Interviewer: The target is a DUF4440 domain-containing protein from Acidobacteriota, with this sequence: MLRSTMFRTSLRALFVIVAVGEGMAQQLPGTIPGQTVPSGNSGYRIISPLTLPVLTPGVVELMELEGRFQEAVAAGGGKVFSEWFADDAVVLNNGKPAILGRGAITAQAQWDPKSYQLTWNPQGAQMGPSNDMGFTWGHYDGKSINPDGHPTVTSGRYFTVWRKSKDGVWKVILDASANEPPGAGDCCSLPKP

The starting design is a 63-residue minibinder: NELIEKLESGKMTLPEAYNEARSNMSKKDREKFKEEIQKYFEKYGGFRTKEDFIEFLRRFFGQ

Folding the sequences together gives this model.
Amino acid sequence: MLRSTMFRTSLRALFVIVAVGEGMAQQLPGTIPGQTVPSGNSGYRIISPLTLPVLTPGVVELMELEGRFQEAVAAGGGKVFSEWFADDAVVLNNGKPAILGRGAITAQAQWDPKSYQLTWNPQGAQMGPSNDMGFTWGHYDGKSINPDGHPTVTSGRYFTVWRKSKDGVWKVILDASANEPPGAGDCCSLPKP
Amino acid sequence: NELIEKLESGKMTLPEAYNEARSNMSKKDREKFKEEIQKYFEKYGGFRTKEDFIEFLRRFFGQ
């Protein structure tokens, strides 16, 4: 078996995710030029994940799933990553065509975990009221070792939609990424209550 | 201890803290952690504030 082919495929797929950061993504309108915001209290209530009950039984179940998924991917790489997807799953990479179905996801997710590590930090989650569908979102990092020994790190935001079958098996049905702009600073810090 | 400081400073969410705490535990400690979480949920239904979860973490880790 020629492992070098799988290594090259995995690296190219991950570079493509990073390279498309300036795509035609839907965005909220920006601030109107010339407007100022008072530096003091603006007089409105800030709603944040910190002011809501975000650690419920459903959220804990999703975090247990994420923990197992993270460990499996760290050990098994791209092949294992794709095994966590449902047959009808969709991957939406920033600025790239959708990847439709687990077969196509498997064909693209072929990285060797010794040469590339995909890691992520779930920062938010919700479980639907039927306890059979939920989502997570957070920050991801992709780290590769080039042949010359210099590491390459890519990063961004992601969200993942989980679905539980009637047999009780959880699979990812949607995985999506969005770029983080360079120099975002504390992009993942939450507003204080 | 570092986990709790990140929570108090707003650098970490509750789901993120759960995920990090779990990743730093042995398999045996994860089973005990899940059992204590389940007891908490049976009594209270969930963690309503970050302070409640911080108190839970301190008791679980013996602090």

Where does it sit?

Designer: Against a target helix that presents hydrophobic V59, V60 and M63 and acidic E64 and E71. It also reaches the target's loop from L50 to T56, the strand around Q123, and the tail near L190. Every structure and outcome here is computed, not measured.

Interviewer: What would you expect from N19F/K50R?

Designer: Stronger predicted binding, so this mutant becomes the parent. In binder helix 2, N19 hydrogen-bonds to target Q70 and touches P122. Phenylalanine gives up that bond but lies against target E66, G67 and P122, plausibly using the room that glycine leaves. In helix 4, R50 gains a hydrogen bond to the backbone of target L50, where lysine has no lasting contact. Either mutation could be responsible.

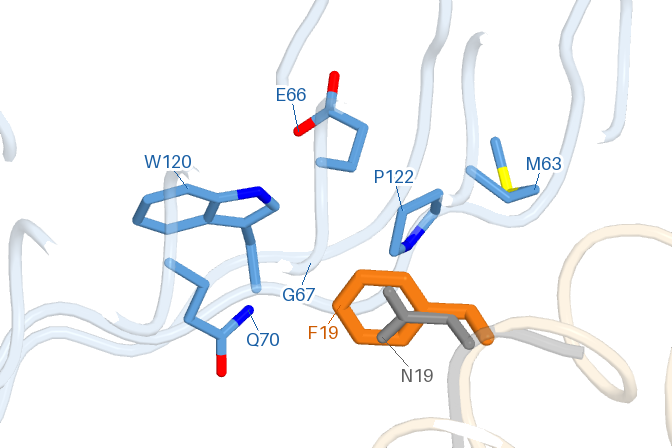
N19F beside target E66, G67, Q70 and P122, with the old side chain gray, the new one orange and target residues blue. Only one of the repeated predictions is pictured each time, with dashes for its possible hydrogen bonds; a bond that most other predictions lack is treated as absent in the text.

Interviewer: Classify the effect of F19M/R48K/F53L: is binding increased, decreased or unchanged?

Designer: Decreased, in the prediction. M19 reaches target M63, E66 and P122 but leaves G67, and binder R22 stops packing against target E64. A flexible chain may cover this patch less well than a flat ring. However, binder position 53 also loses a ring, though leucine still meets target L55. Neither residue at 48 holds a contact.

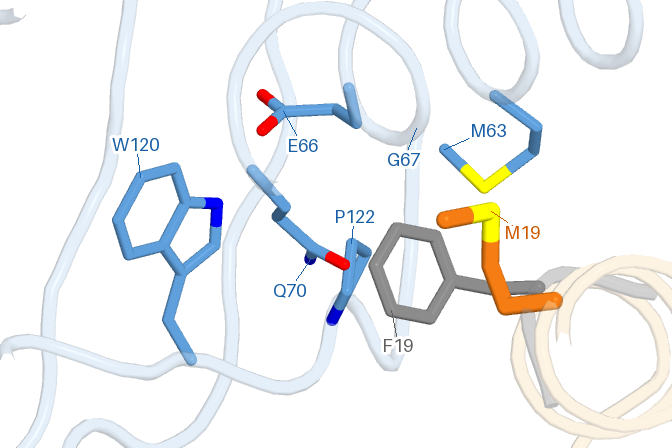
F19M near target M63, E66, G67 and P122.

Interviewer: Does E16Q/R22Q help or hurt?

Designer: It is predicted to hurt badly. R22, in binder helix 2, forms salt bridges with target E64 and E71 and lies against G67. The shorter, neutral glutamine only grazes E64, and a new bridge from binder K34 to E64 evidently doesn't compensate. Q16 keeps its contact with target Q123, so I suspect the lost arginine, without clearing E16Q.

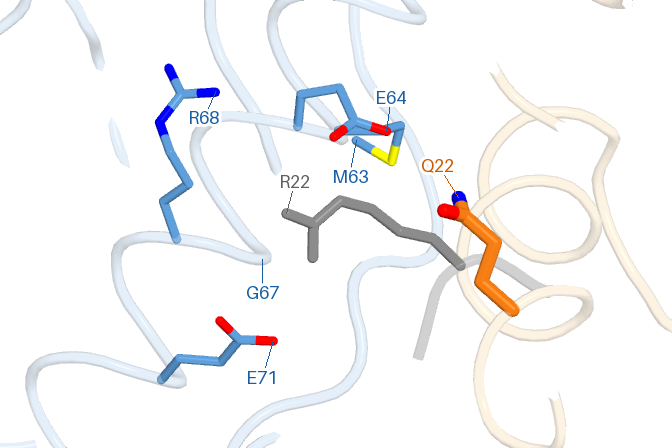
R22Q with target E64, G67 and E71.

Interviewer: What would you expect from E20Q/I37V/R48I?

Designer: Probably stronger binding, by the prediction, and this becomes the new parent. Q20 hydrogen-bonds to target N121, where glutamate has no steady partner. In helix 3, V37 settles against target V60, which isoleucine hardly reaches. The backbone hydrogen bond to target L55 passes from binder F47 to I48, and R50 gains one with target P53. The binder's loop seems to realign along the target's, but no mutation can take sole credit.

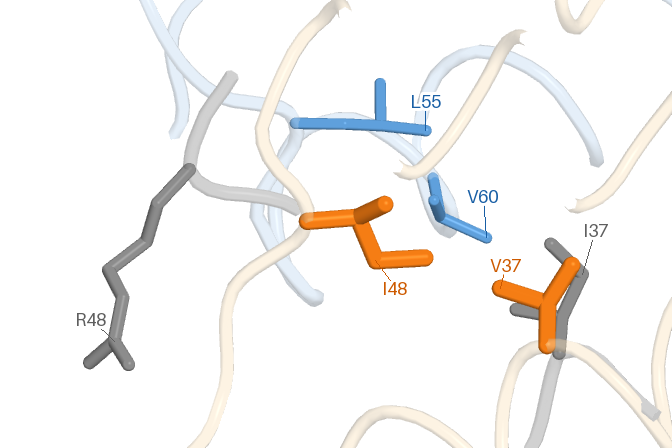
R48I and I37V near target L55 and V60, with the old binder laid onto the new pose.

Interviewer: How would you classify K11E/F47K?

Designer: Predicted binding is about unchanged, so the parent stays. E11, in a binder loop, gains a salt bridge to target K192, perhaps too exposed to water to matter much. K47 rests against target V54 as phenylalanine does, presumably through the hydrocarbon part of its side chain.

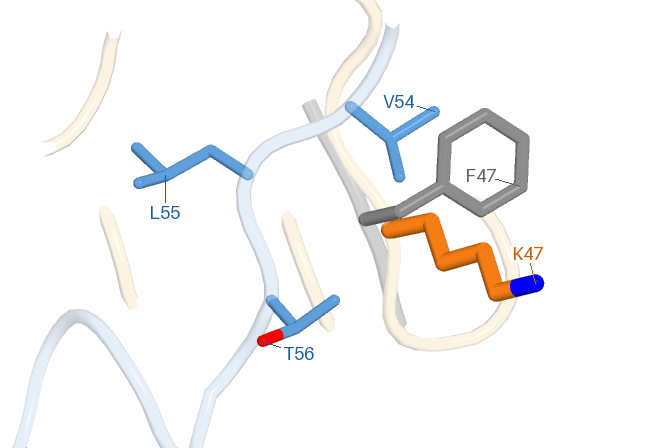
F47K beside target V54, L55 and T56.

Interviewer: Does P15R/V37F/F53Y help or hurt?

Designer: It hurts heavily in the model. Binder P15 nestles against target V59 and M63. Arginine hydrogen-bonds to the backbone of target V54 and A125, but loses M63 and brings a charge into a hydrophobic patch. F37 adds bulk against target V60 and L55, while Y53 keeps its contact with L55. Binder T13 and K34 both lose packing, so crowding may be the cause.

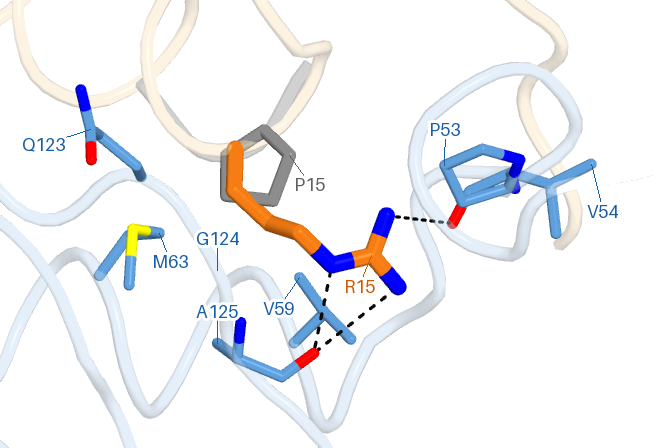
P15R among target V54, V59, M63, G124 and A125.

Interviewer: What should we expect from T13P/L14P/F47K?

Designer: Roughly unchanged predicted binding. P13 loses threonine's hydrogen bond to the backbone of target Q123 and its contact with L50, but still touches Q123 and L190. At the start of helix 2, P14 trades target V54 for P53 and keeps L55. Proline is often comfortable in a helix's first turn. K47 only brushes the target's loop.

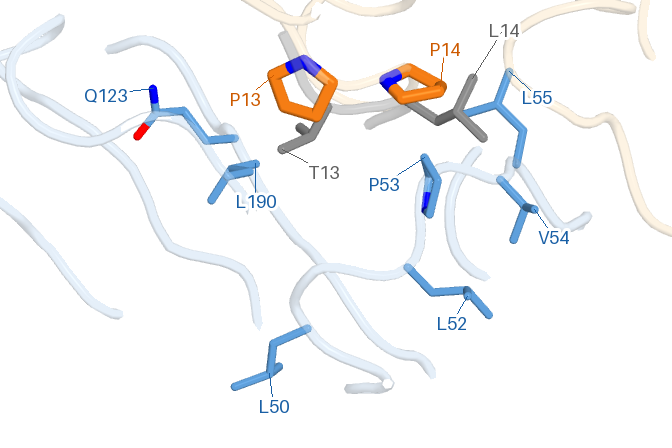
T13P and L14P near target P53, V54, L55, Q123 and L190.

Interviewer: Is binding increased, decreased or unchanged with E8A/F47K?

Designer: Essentially unchanged, as computed. E8, in binder helix 1, only skims target P193, so alanine has little to lose. K47 again meets target V54, suggesting that the ring is dispensable.

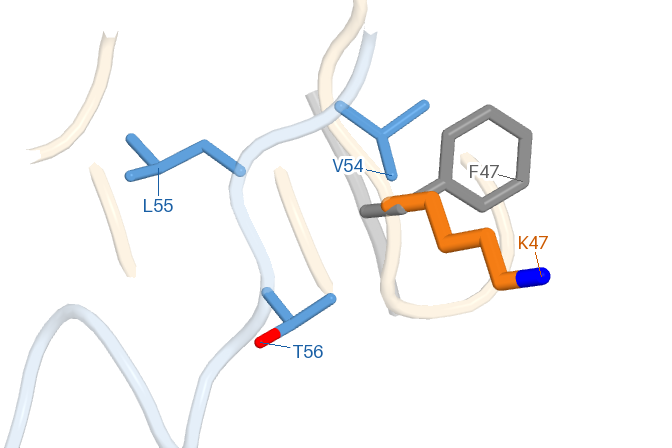
F47K next to target V54, L55 and T56.

Interviewer: Does T13P/F47K help or hurt?

Designer: Neither, the prediction says. P13 keeps only its packing against target Q123, losing L50, L190 and the hydrogen bond, while K47 stays on target V54. The contacts don't explain why those losses cost so little.

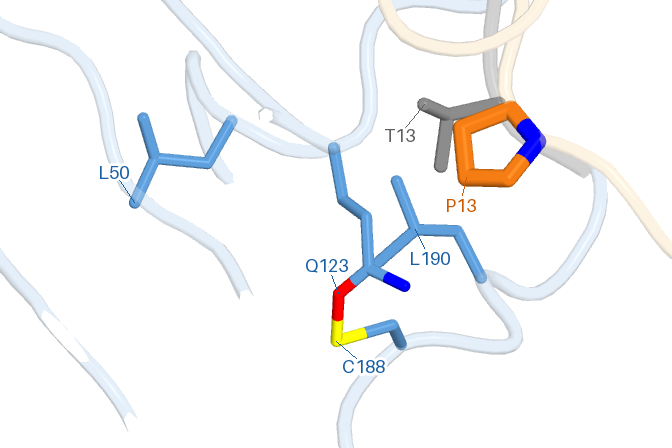
T13P with target L50, Q123 and L190.

Interviewer: What would you expect from T13P/L14P/K27P?

Designer: About the same modelled binding. P13 again retains just target Q123, while P14 adds target P53 to leucine's partners, V54 and L55. Binder P15 and Y18 also reach L55, possibly offsetting R50's lost backbone bond. Position 27, in helix 3, has no steady contact either way.

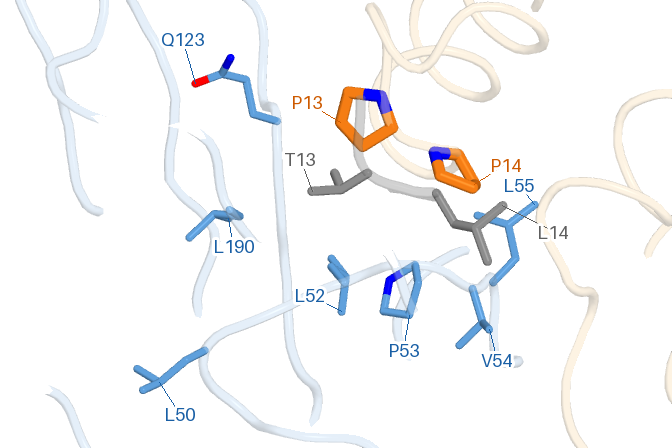
L14P and T13P beside target P53, V54, L55 and Q123.

Interviewer: Classify Q20I/R22K/F47Y.

Designer: Predicted binding is decreased. K22 keeps the salt bridge to target E64 but loses E71 and G67. Arginine's broad, branched tip may span the two glutamates as lysine's cannot, which would fit the glutamine result too. But I20 also gives up the hydrogen bond to target N121, so the blame is uncertain. Y47 still meets target V54.

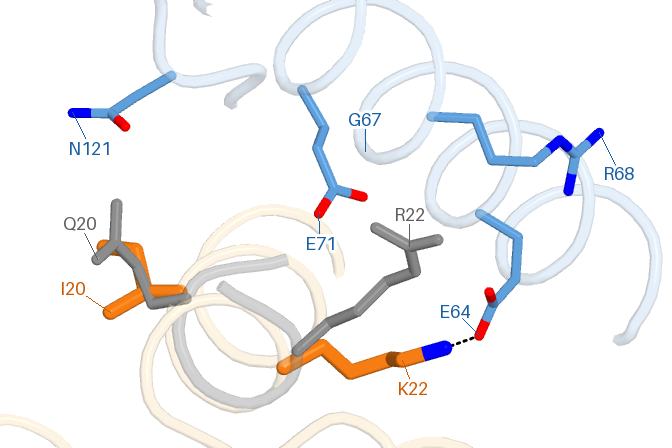
R22K and Q20I with target E64, G67, E71 and N121.

Interviewer: Does L14P/R58K help or hurt?

Designer: Neither, as modelled. P14 covers target P53, V54 and L55, and its neighbours gain contacts with that loop, while binder V37, F47 and R50 lose some. It looks like an even trade. Position 58, in helix 4, makes no lasting contact before or after.

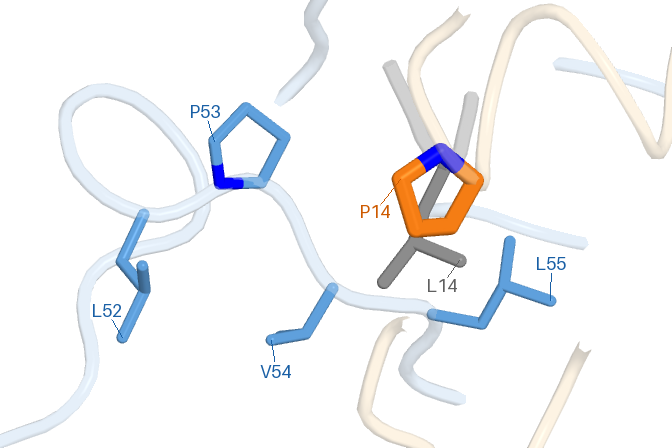
L14P against target P53, V54 and L55.

Interviewer: What would you expect from L14P/Q20E?

Designer: Little change in predicted binding. P14 lies on target P53 and V54, with binder P15 and Y18 picking up L55. Reverting position 20 to glutamate removes the hydrogen bond to target N121, so that bond may have contributed little to the earlier gain.

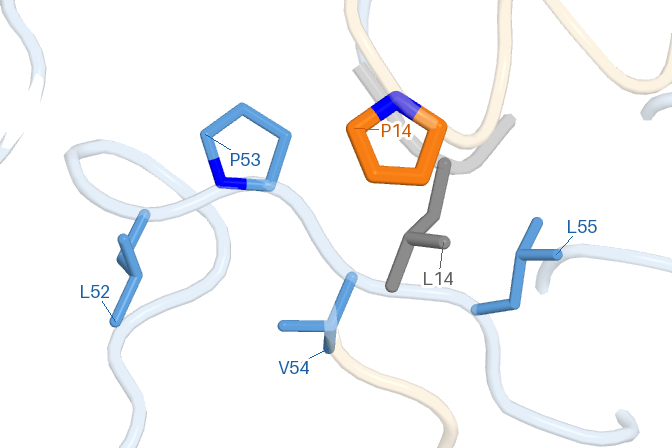
L14P alongside target P53, V54 and L55.

Interviewer: How do you classify E16Q/F41K/R50Y?

Designer: Sharply decreased, in the prediction. F41, in binder helix 3, spreads across target L55, T56, P57 and V60, whereas lysine retains only P57. Uncovering that largely hydrophobic patch is a likely cause. Yet Q16 also loses a hydrogen bond to target N121, and Y50 loses the backbone bond to target P53 while packing against P53 and P193. Both mutants carrying E16Q fare badly, so it remains a suspect.

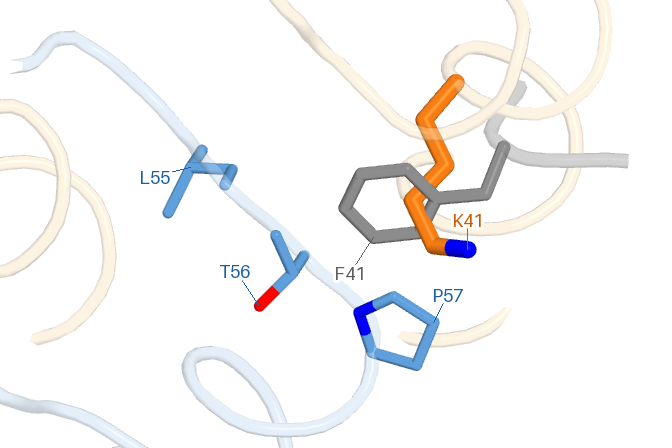
F41K near target L55, T56 and P57, with the old binder laid onto the new pose.

Interviewer: Does Q20E/E36A/F47K help or hurt?

Designer: Neither is predicted. E20 lets go of target N121, K47 keeps target V54, and position 36, in helix 3, has no steady contact with either side chain. Again the bond from Q20 looks optional.

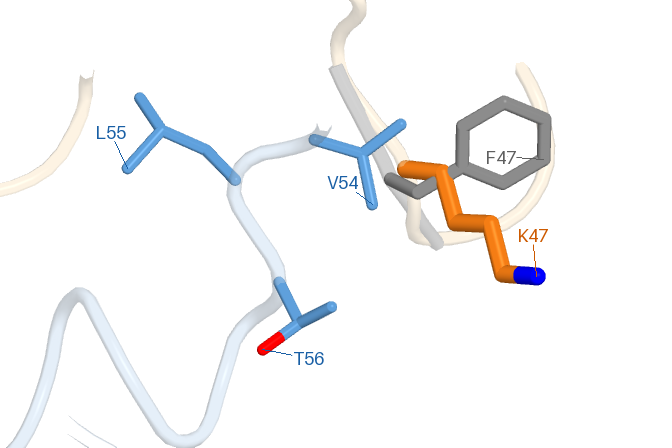
F47K by target V54, L55 and T56.

Interviewer: Which design is best overall?

Designer: The parent carrying N19F/E20Q/I37V/R48I/K50R, predicted to bind far better than the start, with a confidently modelled interface: NELIEKLESGKMTLPEAYFQARSNMSKKDREKFKEEVQKYFEKYGGFITREDFIEFLRRFFGQ

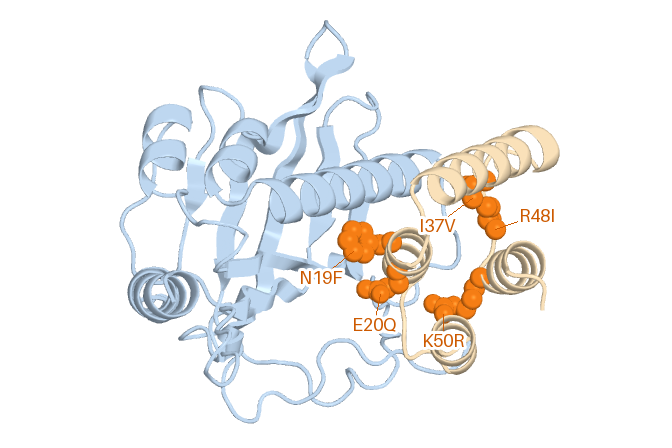
The whole final complex, with the target pale blue, the binder pale orange and side chains that differ from the start as orange spheres.

Interviewer: So what does this target want from a binder?

Designer: The predictions favor hydrophobic cover beside well-placed positive charge, though grouped mutations make each assignment an inference. That means compact P15 against target V59 and M63, an aromatic ring at 19 over target G67 and P122, small V37 near target V60, and F41 across target L55 to V60. Arginine at 22 bridges target E64 and E71. Binder Y18, R30 and K34 support that region but are never varied.

The best design also pairs the backbone of I48 and R50 with the target's loop, and E16 is safest left alone. Binder positions 13 and 14 tolerate proline, 20 glutamate and 47 lysine. The predictions argue against shortening or neutralizing R22, putting charge at 15 or 41, and adding bulk at 37. New polar contacts don't appear to make up for disturbing that core.